A phenylalanine on a strand of the target, a bacterial DUF5615 domain-containing protein, lies at the heart of this site, with greasy helix surfaces nearby. Nothing here was tested at the bench: structures and effects on binding are all computed.

Target sequence: MIFQWAKENQAIIFTNDLDFGAILAASQANSPSVFQVRTQDLLPVSIGQIVMESLQRFSSELKSGALITLDLKRTKVRILPL

Starting minibinder, 68 residues: EEEDLILFVFIFRGGSKSVIIRIPDEELSDEEAVELFLRLLRRARESGGVVAISLKLFQRILRALSSQ

Backbone model:
């Protein structure tokens, strides 16, 4: 299961699937951090730039456990456990 | 025992298949690590898959971004 693998390896998950937020909420897990990219309307190059900016801005939260949701209007940061 | 590996994991939609890419930390420049991450991110978006990166790779990406 990717969640267990990511937890054991201190990995950060990047997905455009909303299911991981629900899994984190149901499990009450402290890790792994999940970055949800909901910007389906953006060009692929634009998505990369936005993700990189967010990695810099929220690096501490991502290291300690957070769910980040990125969309066109804002970035939402929720500290784990949810 | 510790190993200086950069880890990328690509999980296909549904989670039934995965690819784990293991590269010694010293085999990639910071630029190459960023390029690989961006390529995997683009692939995940196109396929509906998931990519996971290790903390070591995350730190390499942050270092690359701060050197601009």

In the starting model, the binder's third strand pairs with the target strand carrying that residue, F14. The binder's first strand covers target I2 and W5, and its two helices meet the target around M52. Each round mutates the working design, the best so far, and is compared with it.

## Round 1: a loop isoleucine

What does I6A do? It is predicted to be neutral and is not kept. Neither side chain holds a steady target contact, although binder V51 stops packing against target F14.

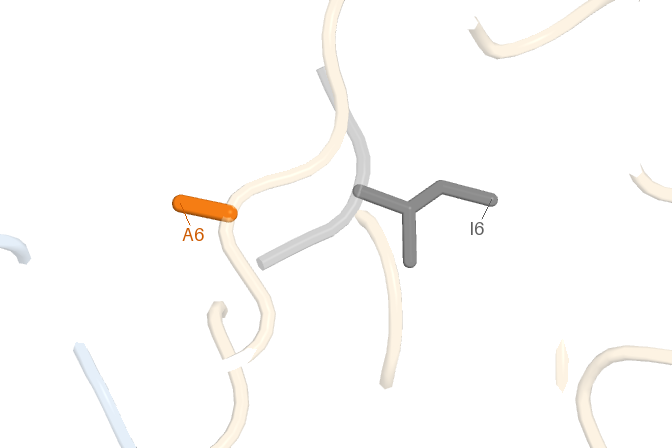
I6A, with no target residue close enough to draw; close-ups show old side chains gray, new ones orange and target residues blue. In every panel, a dashed line is a polar contact in that particular model; a bond that most other predictions lack is treated as absent in the text.

## Round 2: a loop and both helices

How does I6P+L38E+L41V+Q59L fare? The set is computed to be unfavorable. The binder changes pose, with P6 reaching target I12 and L59 reaching target M52. L38 had covered target G48 and M52, and L41 target F14 and V51; charged glutamate and shorter valine hold none of these, plausibly a costly loss.

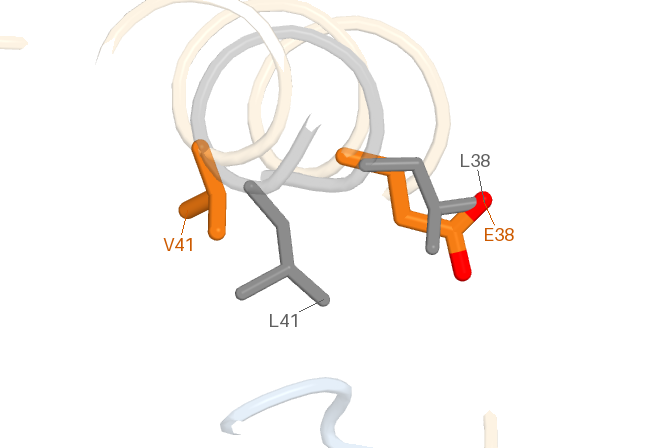
L41V and L38E, with the old binder overlaid on the new pose.

## Round 3: lysine and serine

Does K17R+S66A matter? The pair is predicted to be neutral and is left behind. Loop position 17 stays clear of the target, while position 66, in the second helix, only grazes target Q56 either way.

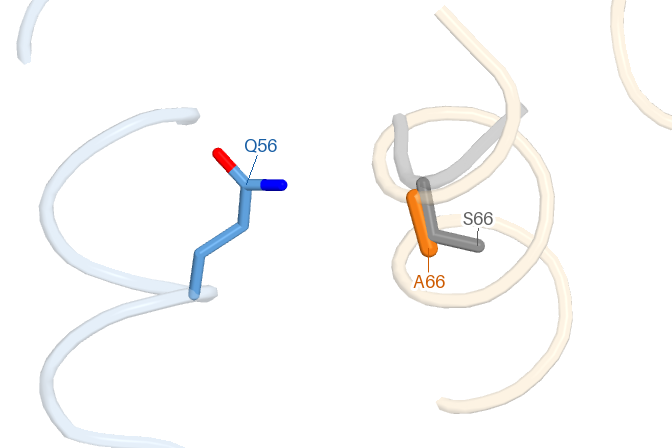
S66A beside target Q56.

## Round 4: two helix leucines

What follows from L38Q+L41P+S54N? It is predicted to impair binding severely, and no reliable pose emerges. S54 only brushed the target, but both leucines covered its nonpolar surface. Proline may also break the first helix, though no mutation is tested alone.

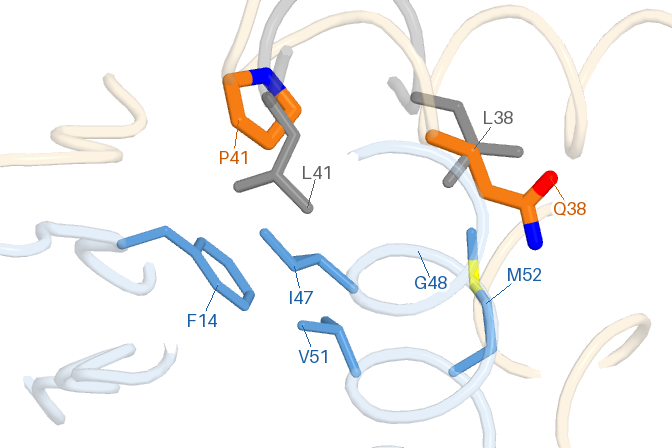
L41P and L38Q overlaid on the earlier pose, near target F14, I47, G48, V51 and M52.

## Round 5: a helix valine

Can the first helix take V34A? The change is predicted to be neutral, so the working design stands. Valine rested on target M52, which alanine hardly reaches, suggesting that this contact is dispensable.

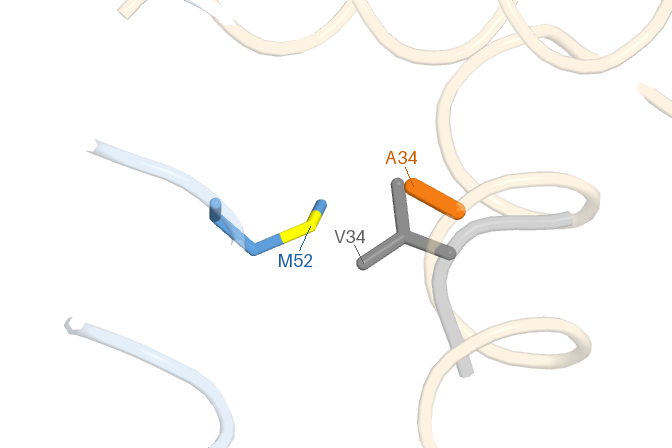
V34A beside target M52.

## Round 6: two strands and a helix

What about F8M+V34A+S54T? This combination is computed to be favorable and becomes the working design. Position 8 stays off the target, T54 skims target N9 as well as Q10 and A11, and binder A52 gains target I2 and W5. Threonine suits strands and may steady the pairing. V34A alone made no predicted difference, but the other two cannot be separated.

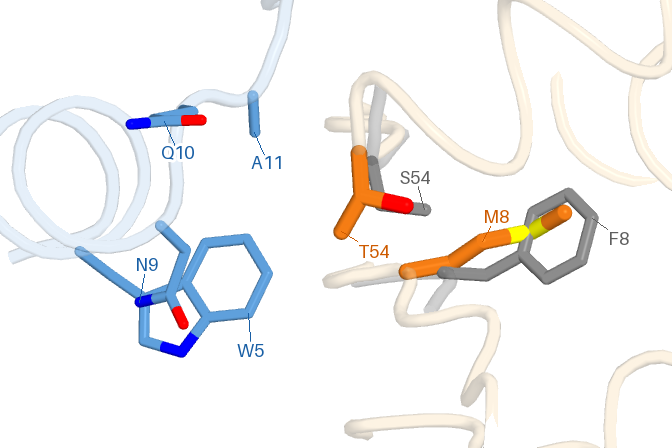
S54T and F8M with target W5, N9, Q10 and A11.

## Round 7: aromatic rings

What happens with R13K+A52F+L65Y? It is predicted to be strongly deleterious. Loop position 13 remains out of contact, and Y65 adds target E53 to leucine's M52 and Q56. On the third strand, F52 adds target A6 and A11 to alanine's I2, W5 and I13, while binder V9 and V50 lose I2. The ring may wedge apart a close fit.

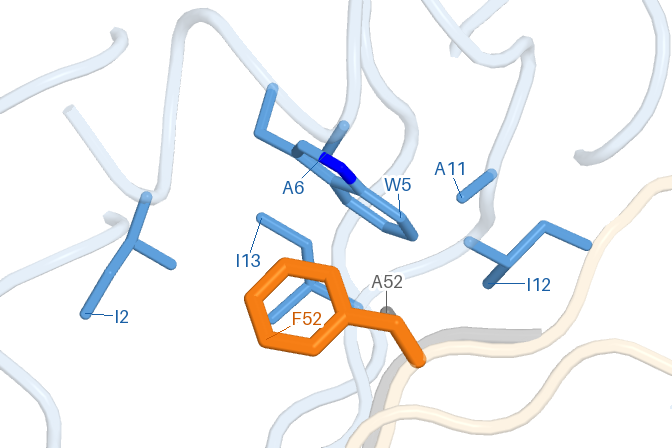
A52F among target I2, W5, A6, A11, I12 and I13.

## Round 8: around a helix arginine

How does I6A+L38Q+R45L+V50A compare? It is predicted to improve binding, and all four mutations are carried forward. R45 hydrogen-bonded to the backbone of target T39 and L42; leucine instead packs against target T15, N16 and T39, with a backbone hydrogen bond to N16. Binder G49 gains one to T15.

A6 now touches target W5, Q38 keeps target M52 but not G48, and A50 keeps target T15 and F20 but not I2. A closer fit along the target strand may explain the gain, which belongs to the group.

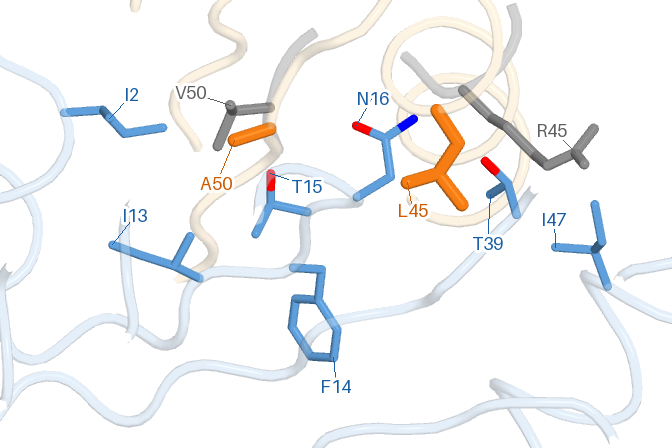
R45L and V50A near target I2, F14, T15, N16 and T39.

## Round 9: methionines

What does L55M+F58M+S66M do to the second helix? The trio is computed to be unfavorable. Binder M55 keeps its backbone hydrogen bond to target Q10 but stops packing against it, M58 loses target S59, and M66 still only grazes target Q56. Flexible methionine probably fills this surface less well than leucine and a flat ring.

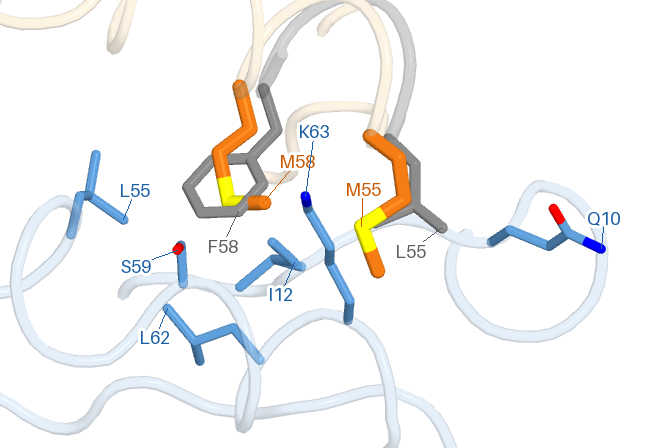
F58M and L55M against target Q10, I12, L55, S59, L62 and K63.

## Round 10: a strand proline

Does A52P suit the third strand? It is predicted to impair binding. Proline keeps target I2 and W5 but loses I13. Its ring also restricts the backbone, which may distort the strand between the pairing residues, binder V51 and I53.

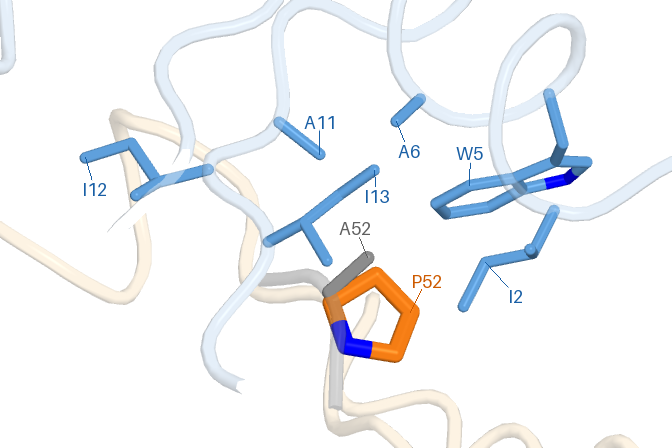
A52P among target I2, W5, A6, A11, I12 and I13.

## Round 11: valine and tyrosine

What comes of I11V+L40Y? The pair is predicted to be beneficial and joins the working design. On the first strand, V11 touches target I2, which I11 no longer did. Position 40, in the first helix, contacts the target neither before nor after. The new nonpolar contact may help, but tyrosine's share is unknown.

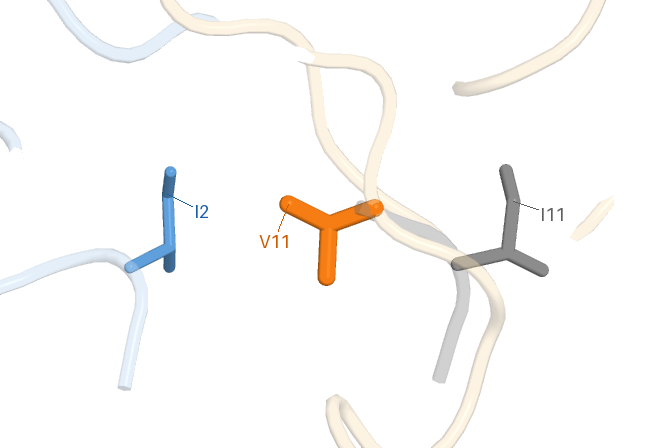
I11V beside target I2, with the old binder overlaid on the new pose.

## Round 12: branched side chains

How does A52V+Q59I turn out? It is computed to be highly unfavorable. The pose changes, and binder V52 retains only target W5, losing I2 and I13; I59 just brushes target M52, where glutamine had no steady contact. Every replacement for A52 appears in a poorer design, suggesting little spare room.

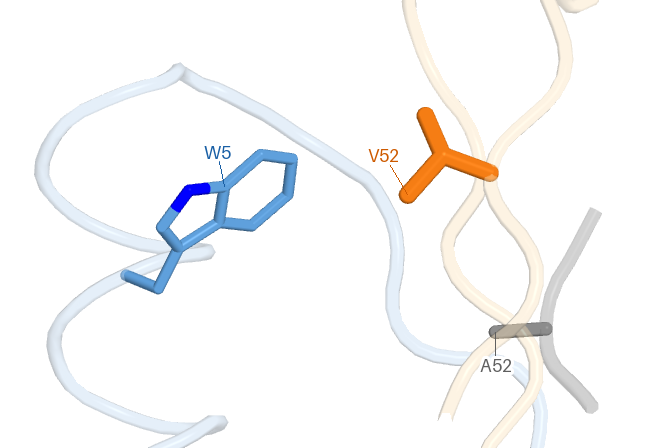
A52V beside target W5, with the old binder overlaid on the new pose.

## Round 13: a strand isoleucine

What is the effect of I53Q? It is predicted to be severely deleterious, leaving no dependable pose. Isoleucine shared backbone hydrogen bonding with target I12 and leaned on target F14. Polar glutamine is probably a poor partner for that ring.

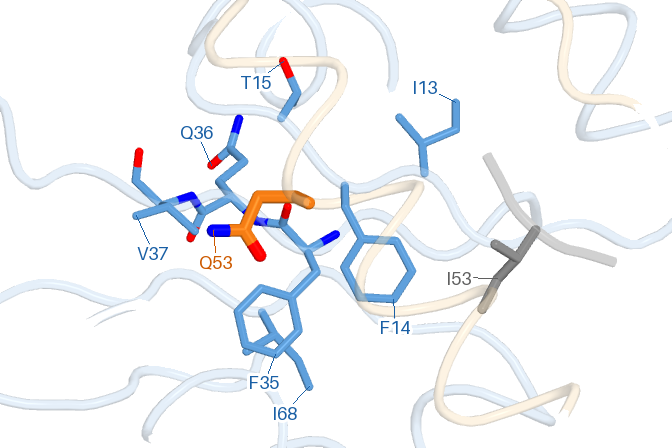
I53Q overlaid on the earlier pose, near target I13, F14, T15, F35 and V37.

## Round 14: a strand valine

And V51K? Lysine here is predicted to impair binding greatly, and the model cannot place the binder with confidence. Binder V51 paired its backbone with target F14. Lysine favors strands less than valine does, and may bring charge into nonpolar surroundings.

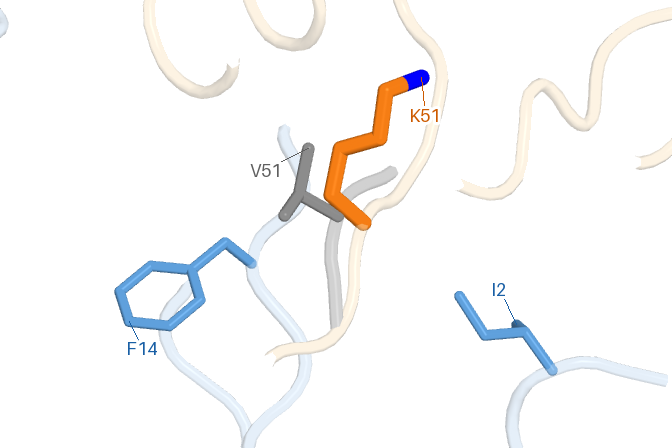
V51K with target I2 and F14.

## Round 15: a loop leucine

Does L5G make a difference? It is predicted to be neutral and is not adopted. Neither residue steadily touches the target, so this leucine appears expendable.

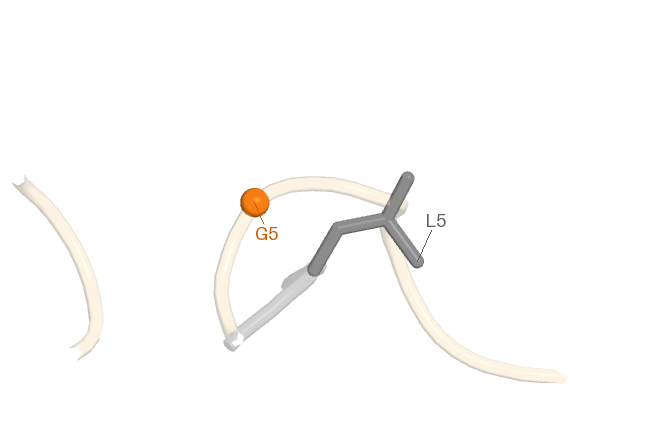
L5G, with no target residue near enough to draw.

## Round 16: the amino terminus

What does E1S bring? The mutation is computed to be favorable and is kept. Glutamate had no steady contact, whereas serine lightly touches target E8 and N9. Removing a negative charge near E8 may ease repulsion.

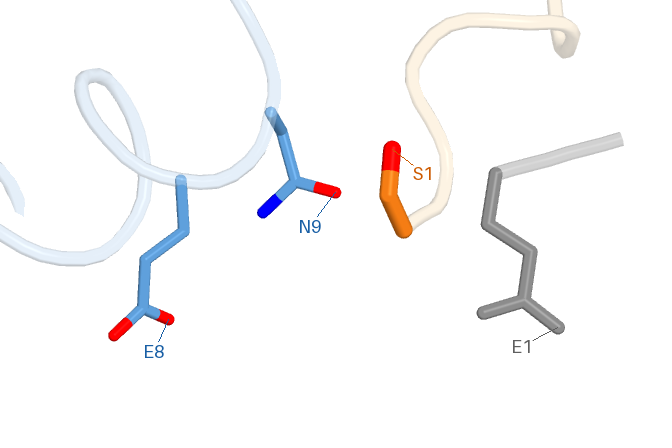
E1S beside target E8 and N9.

## Round 17: across the interface

How does V9M+Q38R+L55A+Q59V fare? It is predicted to be strongly deleterious. In a changed pose, binder M9 adds target A6 to valine's I2 and W5, and pairs with target I12 and F14, previously the third strand's partners. R38 loses target M52 as V59 gains it, and A55 gives up leucine's hold on target Q10, I12 and K63. Losing that anchor may encourage the rearrangement.

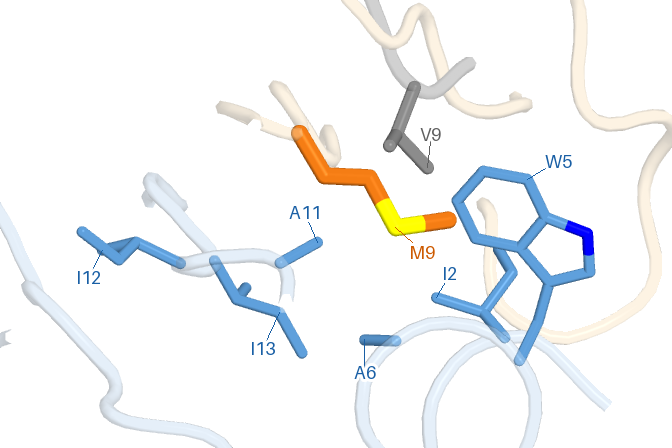
V9M near target I2, W5, I12 and I13, with the old binder overlaid on the new pose.

## Round 18: a shorter acid

What does E32D do in the first helix? It is predicted to impair binding. Neither acid contacts the target, so any effect is presumably indirect; aspartate suits helices less well. Binder A6 and M8 move onto the target's I2 and W5 patch as V9 and V11 lose it.

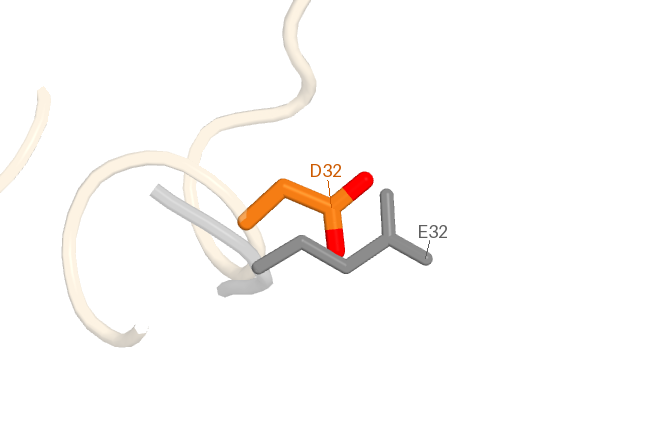
E32D, with no target residue near enough to draw.

## What the target asks for

The best design comes from round 16 and carries E1S+I6A+F8M+I11V+V34A+L38Q+L40Y+R45L+V50A+S54T. It is predicted to bind far better than the start, with a confidently modelled interface.

Final sequence: SEEDLALMVFVFRGGSKSVIIRIPDEELSDEEAAELFQRYLRRALESGGAVAITLKLFQRILRALSSQ

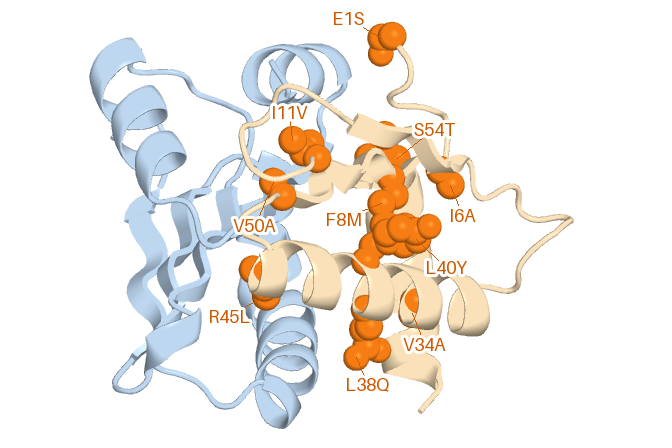
The final complex, target pale blue and binder pale orange, with side chains that differ from the start as orange spheres.

The predictions favor an intact strand pairing, with binder V51, I53 and L55 bonded through their backbones to target F14, I12 and Q10. Positions 51 and 53 suit branched, nonpolar side chains, with a small alanine between them facing target I2, W5 and I13.

Around this, the models favor nonpolar cover: binder L7, V9 and V11 over target I2 and W5, F37 and L41 on target F14, and L45 beside target T15 and N16. In the second helix, binder L55 and aromatic F58 cover target I12 and K63, while binder L62 and L65 meet the target helix around Q56. Position 38 tolerates glutamine, and position 1 does better with serine than glutamate.

The predictions argue against lysine at 51, glutamine at 53, proline or added bulk at 52, and aspartate at 32. Less certainly, since these changes came in groups, they discourage replacing binder L41, L55 or F58.